The surface this nanobody covers is built from helices, with strands and loops alongside, and it mixes hydrophobic side chains with polar and charged ones. It belongs to a GNAT family acetyltransferase from Propionibacteriaceae.

Target sequence: MAPPRYRSARRDESLLVAALTMQAARAEGRTIPEKFMDRFAETWLALDGQHPVWICEFDGEHVGFLQAARIRPLPWPGVSGGGELREERLFVRAEHAAQGFDVGLRAAAAAWSASRGVRWVPADG

Starting nanobody: QLQLVESGGGLVQAGGSMRLSCAASRNVDLLYMGWHRQAPGKQRELVAKIFRGSTSYADSVKGRFTISRDNTKNTVYLQMNSLKVEDTAVYYCAAIDRDTGVFYWGQGTQVTVSS

Here is the predicted structure of the unmutated complex.
Amino acid sequence: MAPPRYRSARRDESLLVAALTMQAARAEGRTIPEKFMDRFAETWLALDGQHPVWICEFDGEHVGFLQAARIRPLPWPGVSGGGELREERLFVRAEHAAQGFDVGLRAAAAAWSASRGVRWVPADG
Amino acid sequence: QLQLVESGGGLVQAGGSMRLSCAASRNVDLLYMGWHRQAPGKQRELVAKIFRGSTSYADSVKGRFTISRDNTKNTVYLQMNSLKVEDTAVYYCAAIDRDTGVFYWGQGTQVTVSS
Repeated sequence: MAPPRYRSARRDESLLVAALTMQAARAEGRTIPEKFMDRFAETWLALDGQHPVWICEFDGEHVGFLQAARIRPLPWPGVSGGGELREERLFVRAEHAAQGFDVGLRAAAAAWSASRGVRWVPADG
Repeated sequence: QLQLVESGGGLVQAGGSMRLSCAASRNVDLLYMGWHRQAPGKQRELVAKIFRGSTSYADSVKGRFTISRDNTKNTVYLQMNSLKVEDTAVYYCAAIDRDTGVFYWGQGTQVTVSS
């Protein structure tokens, strides 16, 4: 069985991101409004990279994701900084909860941030 | 509660064409549908997807593969042209239930491209 893979969700995967979001919401006991999948996907695309997502793949399945918010400062003379990447949501399917996929997802977001000089802000425990 | 049945796979020479079919047990225009493939020793990868006329493709198949559907037959197709040996894989039909976000998979159909 292949090891887990962690990767950024592509723009053409908006429906996959929406579907995983719905699974996370249902796991929390939330009622899903009608047409939520379409509305989420459209909003995620319209915000164009402001909420990057990482996906965990394992055993041919999409088993979890991390959604973040990208906070970009306006430029100012003499001030440098790449802004922040702030964790918004982390979900791993219950049947995989003990396999460290949450750690892998956070590591992927942190690595992305480090490569761009962006401060990674994980969720408070 | 959704059944997906692939057909149309088999052996084909490089440069040839093949069409895969995926029959669904209920209306496909309400589903996000796609084709994935798994080559020997590789993880399963998305090849093409379709929802309400919006399509997208993996870079490795753009310009060679076309996904389409026939809502009256509850069937999604993958037309594969200019086939290469590296397209050899088991091809799986997949669907996402719009109300639950649950993924459904077919049993797969083997495509073998010989040189």

Every structure and change in binding here is predicted, not measured. Numbering runs sequentially along each chain, not by an antibody scheme. Each replacement is made in the binder's running best, initially the starting design, which has no reliable placement on the target.

## Position 96

Is leucine in place of Ile96, in CDR3, predicted to make this binder stickier?

Prediction: no, less sticky. Leucine only moves a side-chain branch, and neither design is placed firmly enough for contacts to explain the loss.

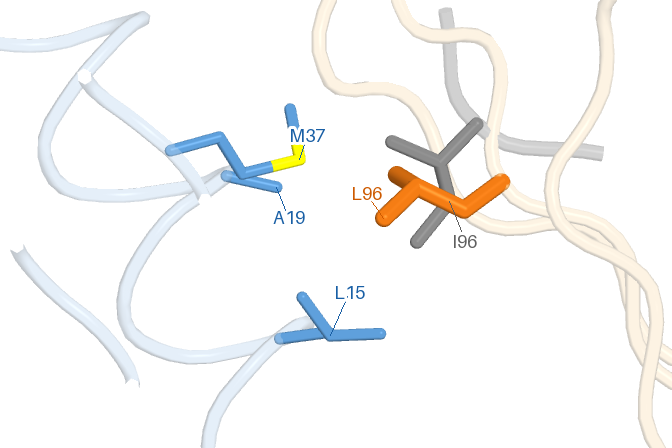
Leucine (orange) in place of Ile96 (gray), with target Leu15, Ala19 and Met37 (blue). Dashes in these pictures mark polar contacts in a single prediction; only those that persist from model to model count as bonds in the text.

## Position 98

Is lysine in place of CDR3's Arg98 predicted to improve on the running best?

Prediction: no, a step backward. The positive charge survives, but with no dependable pose for either design, the cause stays open.

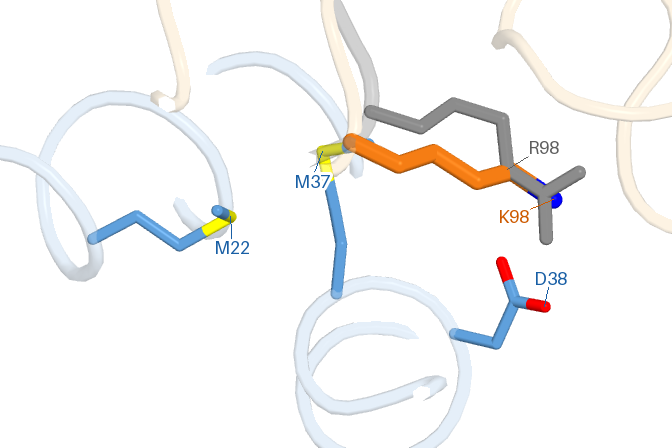
Lysine in place of Arg98, with target Met22, Met37 and Asp38.

## Position 101

Where does the mutant with leucine in place of CDR3's Gly101 land relative to the running best?

Prediction: far above it. A well-defined pose appears, with Leu101 nestled against the target's helical Met22, Gln23 and Arg26 and making a backbone hydrogen bond to Gln23. Leucine probably supplies a hydrophobic anchor that glycine lacks. This mutant becomes the running best.

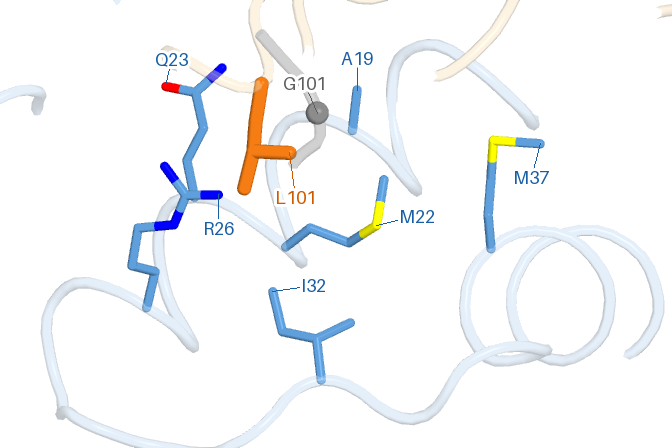
Leucine in place of Gly101, with target Met22, Gln23 and Arg26.

## Position 101 again

Does glutamine in place of Leu101 strengthen, weaken or preserve binding?

Prediction: it weakens it greatly. The pose becomes uncertain again. Glutamine is similar in size but polar, suggesting that the patch around target Met22 needs nonpolar surface as well as bulk.

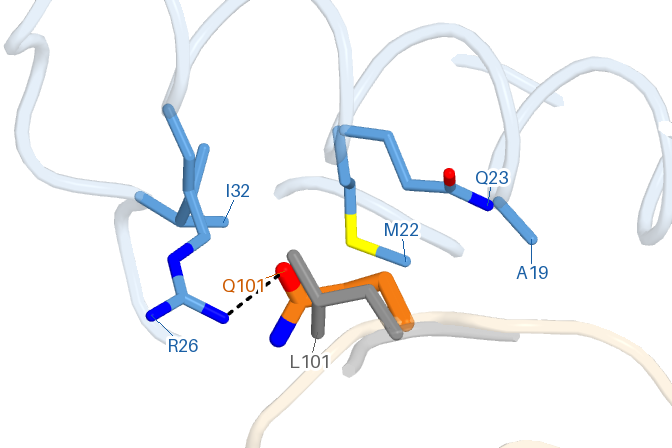
Glutamine in place of Leu101, with target Met22, Gln23 and Arg26.

## Methionine at 32

Is methionine in place of Tyr32, in CDR1, bad news for binding?

Prediction: yes, bad news. Tyrosine rests against target Leu15 and Met37, while methionine keeps only Met37. The binder's Lys49 now reaches Leu15 and its Ile96 reaches both, but its Phe51 leaves Met37 and its Arg52 leaves target Glu34. The rearrangement apparently cannot make up for the ring.

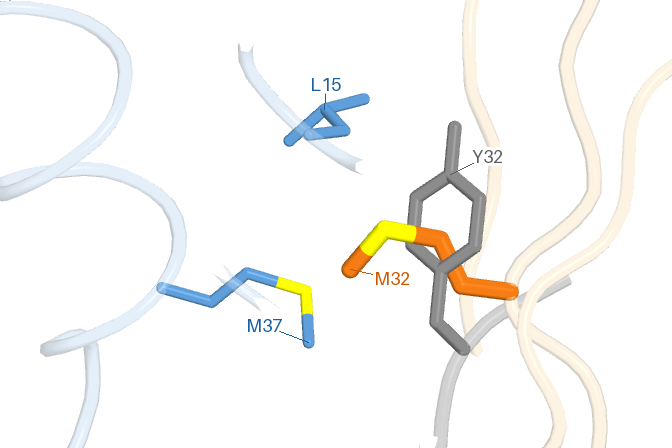
Methionine in place of Tyr32, with target Leu15 and Met37.

## Valine at 32

Does valine in place of Tyr32 sacrifice binding strength?

Prediction: yes, a great deal. No trustworthy pose remains. Valine is probably too short to span target Leu15 and Met37.

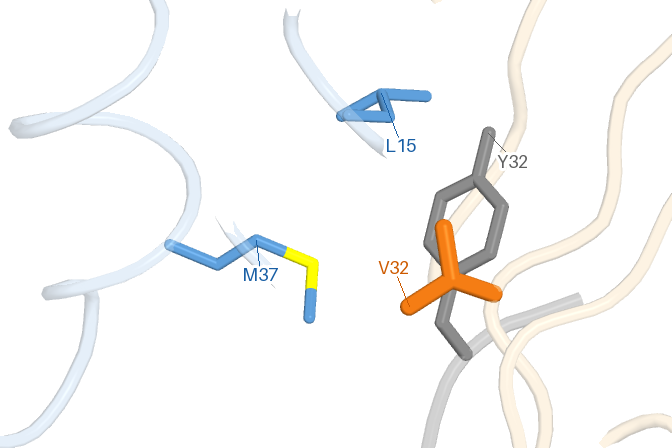
Valine in place of Tyr32, with target Leu15 and Met37.

## Isoleucine at 32

Should we expect isoleucine in place of Tyr32 to make the binder stickier?

Prediction: no, far less sticky. With one more carbon than valine, the placement is still unresolved. Hydrophobicity alone seems a poor substitute for tyrosine's reach.

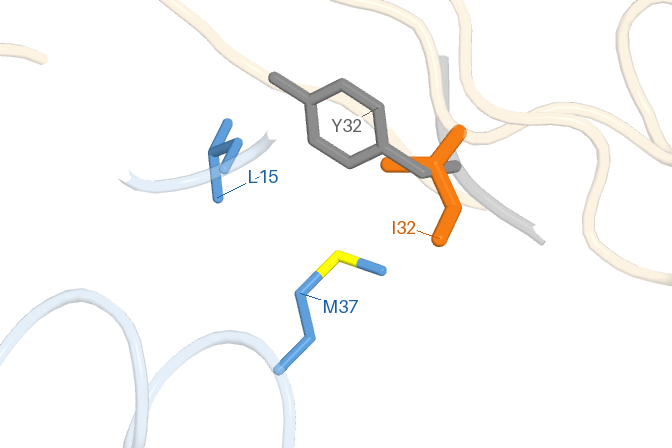
Isoleucine in place of Tyr32, with target Leu15 and Met37.

## Leucine at 32

Is leucine in place of Tyr32 an improvement on the running best?

Prediction: no, a large step backward. Leucine misses target Leu15 and only grazes Met37. The binder's Ile96 picks up Met37, but its Phe51 and Arg52 again lose their packing. All the branched replacements fare worse than methionine, suggesting that length matters here and a flat ring serves better still.

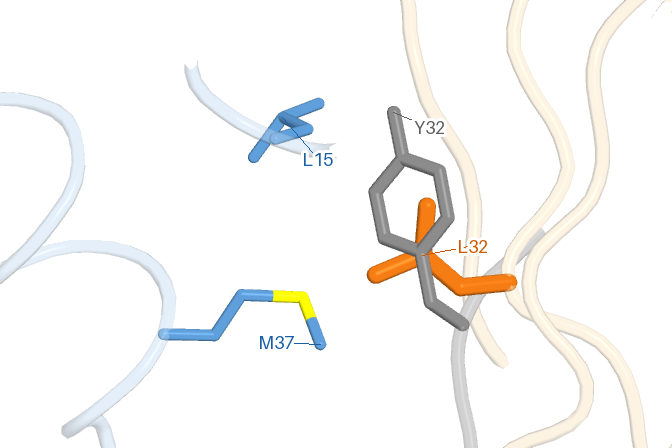
Leucine in place of Tyr32, with target Leu15 and Met37.

## Position 103

Where does histidine in place of CDR3's Phe103 land relative to the running best?

Prediction: far below it. Phenylalanine covers target Leu15 and Leu16; histidine holds only Leu16, and the pose shifts. Binder Arg44 gains a salt bridge to target Asp12 and binder Ile96 meets Leu15, but the binder's Tyr32, Phe51 and Arg52 each lose packing. A smaller, more polar ring seems ill suited to these leucines.

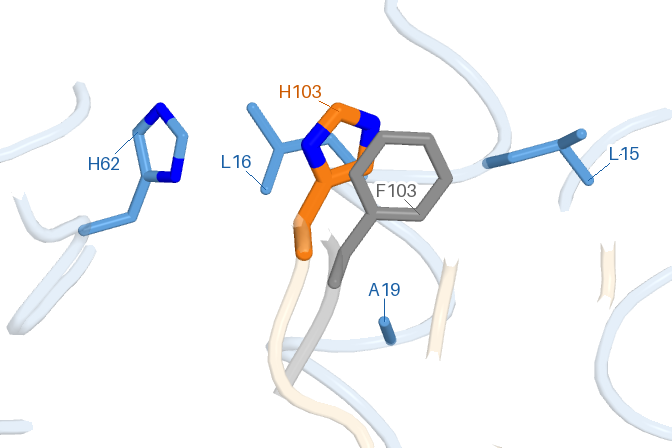
Histidine in place of Phe103, with target Leu15, Leu16 and His62.

## Positions 52 and 103

Do lysine in place of CDR2's Arg52 and arginine in place of Phe103 strengthen, weaken or preserve binding?

Prediction: they weaken it sharply. Arg52 lies against target Glu34 in the running best, but the mutant has no settled pose. Putting charge on the target leucines beneath Phe103 is a plausible cost, though the two effects cannot be separated.

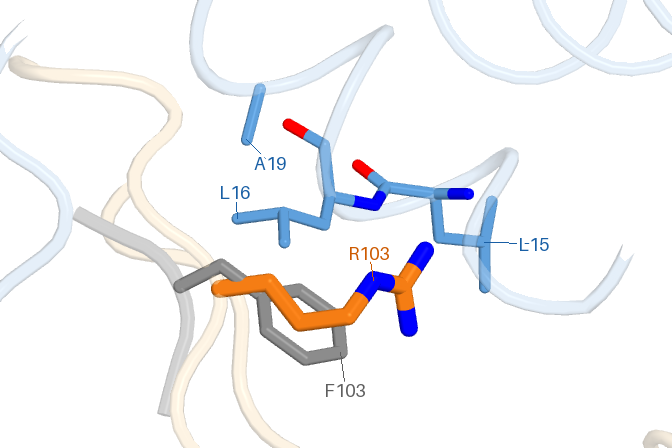
Arginine in place of Phe103, overlaid on the earlier pose, with target Leu15, Leu16 and Ala19.

## Position 49

Is tyrosine in place of Lys49, in CDR2, bad news for binding?

Prediction: yes, very bad news. Lysine forms a salt bridge with target Asp38, and the mutant cannot be placed reliably. Either the missing charge or the added bulk could be responsible.

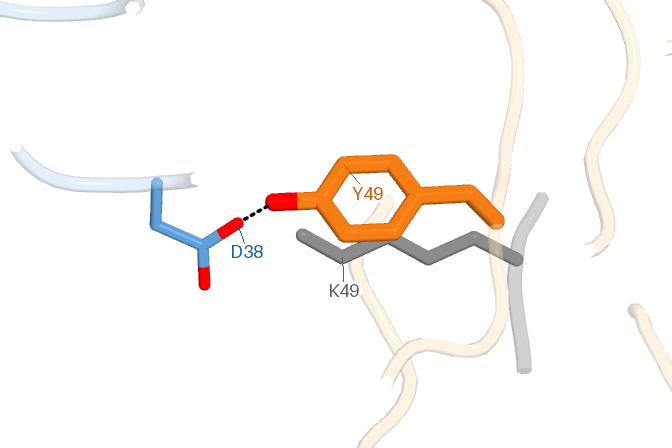
Tyrosine in place of Lys49, with target Asp38.

## Positions 52 and 101

Do lysine in place of Arg52 and asparagine in place of Leu101 sacrifice binding strength?

Prediction: yes, heavily. Lys52 merely brushes target Glu34. Asn101 keeps the contact with target Met22 and the backbone bond to Gln23, and adds a hydrogen bond to Arg26, but no longer packs against those last two. Lost nonpolar contact would fit the glutamine result, although Lys52 may share the blame.

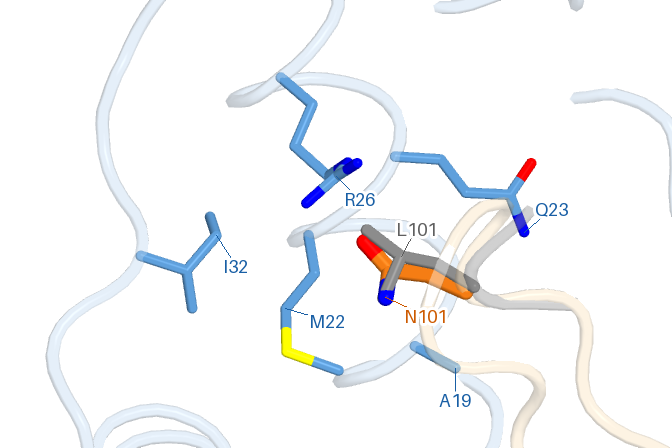
Asparagine in place of Leu101, with target Met22, Gln23 and Arg26.

## Position 49 again

Is asparagine in place of Lys49 expected to make the binder stickier?

Prediction: no, much less sticky. The pose is again uncertain. Since small and large neutral replacements both lose, the charge pairing with target Asp38 probably matters in this design.

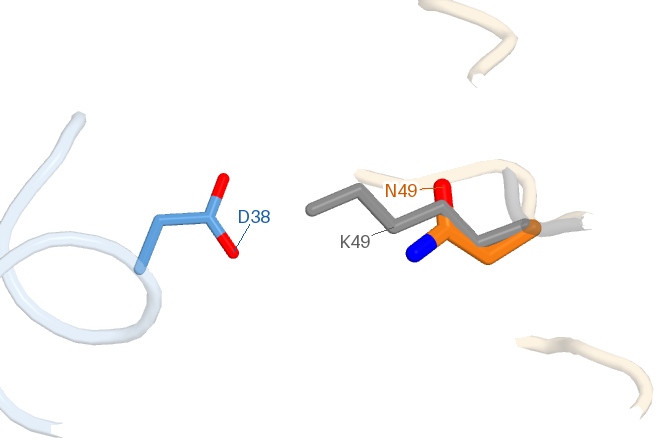
Asparagine in place of Lys49, overlaid on the earlier pose, with target Asp38.

## Position 102

Is glutamine in place of CDR3's Val102 an improvement on the running best?

Prediction: yes, an improvement. Valine hardly reaches target Gln23 and Arg93. Glutamine leans on Arg93 and hydrogen-bonds to the backbone of target His62, so a longer, polar side chain seems to suit this polar spot. Gln102 joins Leu101 in the running best.

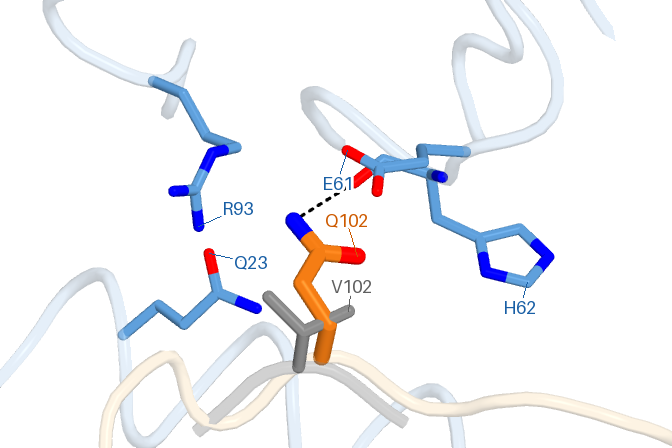
Glutamine in place of Val102, with target Gln23, His62 and Arg93.

## Position 96 again

Where does tyrosine in place of Ile96 land relative to the running best?

Prediction: far below it. Isoleucine sits against the target's helical Ala19, whereas the mutant finds no convincing pose. There is probably too little room for the ring.

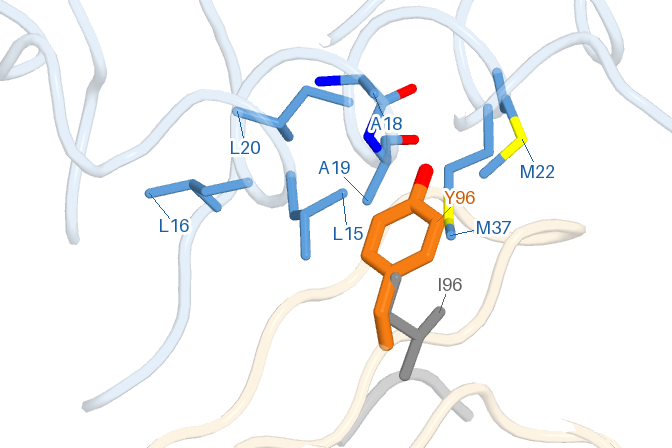
Tyrosine in place of Ile96, overlaid on the earlier pose, with target Leu15, Ala19, Met22 and Met37.

## Positions 51 and 98

Do leucine in place of CDR2's Phe51 and lysine in place of Arg98 strengthen, weaken or preserve binding?

Prediction: they strengthen it greatly. Local contacts do not explain this. Phe51 presses on target Met37, while Leu51 only skims Leu15, Met37 and Asp38. Arg98 grazes target Arg26, while Lys98 has no steady partner.

Elsewhere, binder Leu31 gains target Met37, and the binder's framework His36 gains packing and a hydrogen bond with target Asp12. Binder Gln1 leaves target Glu61, and Gln102 loses its bond to target His62. Target Asp38 now pairs with binder Arg52 instead of Lys49.

The gain may come from this wider resettling. Lys98 alone hurt the starting design, but that was a different background, so neither replacement earns sole credit. Both are carried forward.

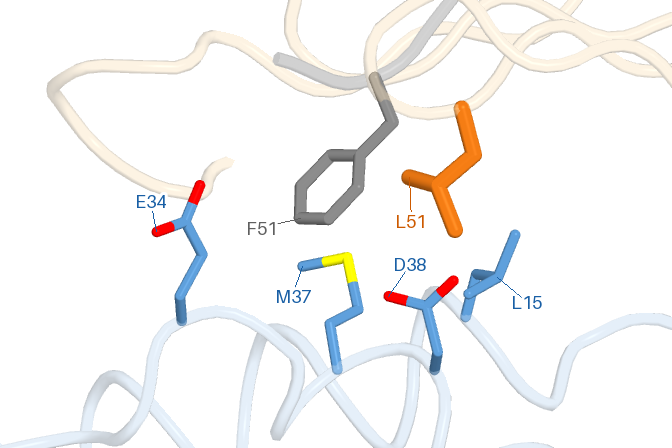
Leucine in place of Phe51, with target Leu15, Met37 and Asp38.

## Positions 52 and 102

Are threonine in place of Arg52 and tyrosine in place of Gln102 bad news for binding?

Prediction: yes, bad news. Where glutamine now touches only lightly, tyrosine lies against target Gln23 and Arg93 and hydrogen-bonds to Arg93 and Glu95. Threonine, however, gives up the salt bridge to target Asp38. Binder Tyr32 trades target Leu15 for Met37, binder Leu31 loses Met37, and binder Phe103 loses Leu15. These losses seem to outweigh the gains, though neither replacement is tested alone.

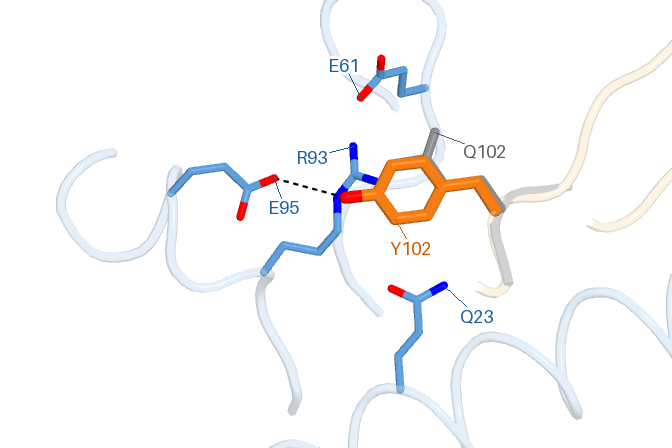
Tyrosine in place of Gln102, with target Gln23, Arg93 and Glu95.

## Position 102 again

Does valine in place of Gln102 sacrifice binding strength?

Prediction: yes, a great deal. Both residues only brush target Gln23 and Arg93, and glutamine also Glu61, so direct contacts explain little. Binder His36 loses target Asp12, and binder Ile96 loses target Leu15. New binder-to-target contacts (Tyr32 with Met37, Arg44 with Asp12, Lys49 with Asp38) apparently fail to compensate. Glutamine may help set how the whole binder sits.

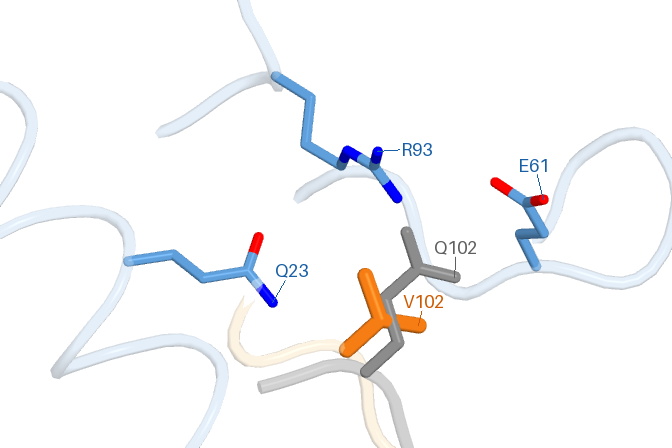
Valine in place of Gln102, with target Gln23, Glu61 and Arg93.

## What the target wants

The overall best carries leucine in place of Phe51, lysine in place of Arg98, leucine in place of Gly101 and glutamine in place of Val102. It is predicted to be far better than the start, with a confidently modelled interface.

Final nanobody: QLQLVESGGGLVQAGGSMRLSCAASRNVDLLYMGWHRQAPGKQRELVAKILRGSTSYADSVKGRFTISRDNTKNTVYLQMNSLKVEDTAVYYCAAIDKDTLQFYWGQGTQVTVSS

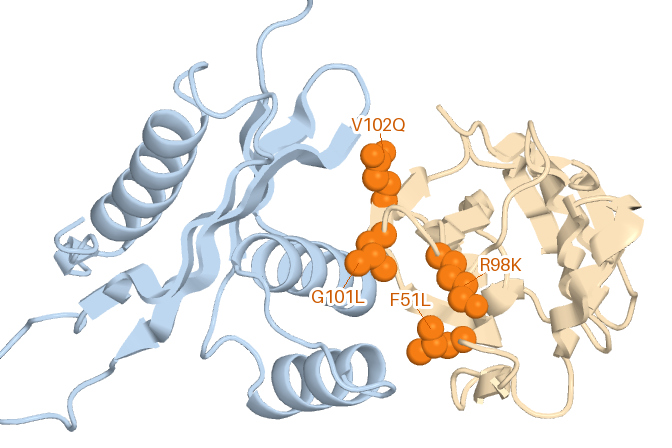
The final complex, with the target pale blue, the binder pale orange and the side chains that differ from the start as orange spheres.

The predictions favor hydrophobic cover for the target's helices. Binder Leu101 fits against target Met22, Gln23 and Arg26, and binder Phe103 covers target Leu15 and Leu16. The binder's aromatic Tyr32, compact Ile96 and Leu31 share target Leu15 and Met37.

Around that core, they favor polar partners: a positive side chain for target Asp38 (binder Lys49 earlier, Arg52 in the end), glutamine at binder position 102, and hydrogen bonds from framework His36 and Trp105 to target Asp12 and Glu13, respectively. Binder Leu51 and Lys98 are favored as a pair.

In the binder, the predictions argue against glycine or polar residues at 101, polar or charged ones at 103, aliphatic replacements at 32, leucine or a bulky ring at 96, and removing whichever charge pairs with target Asp38.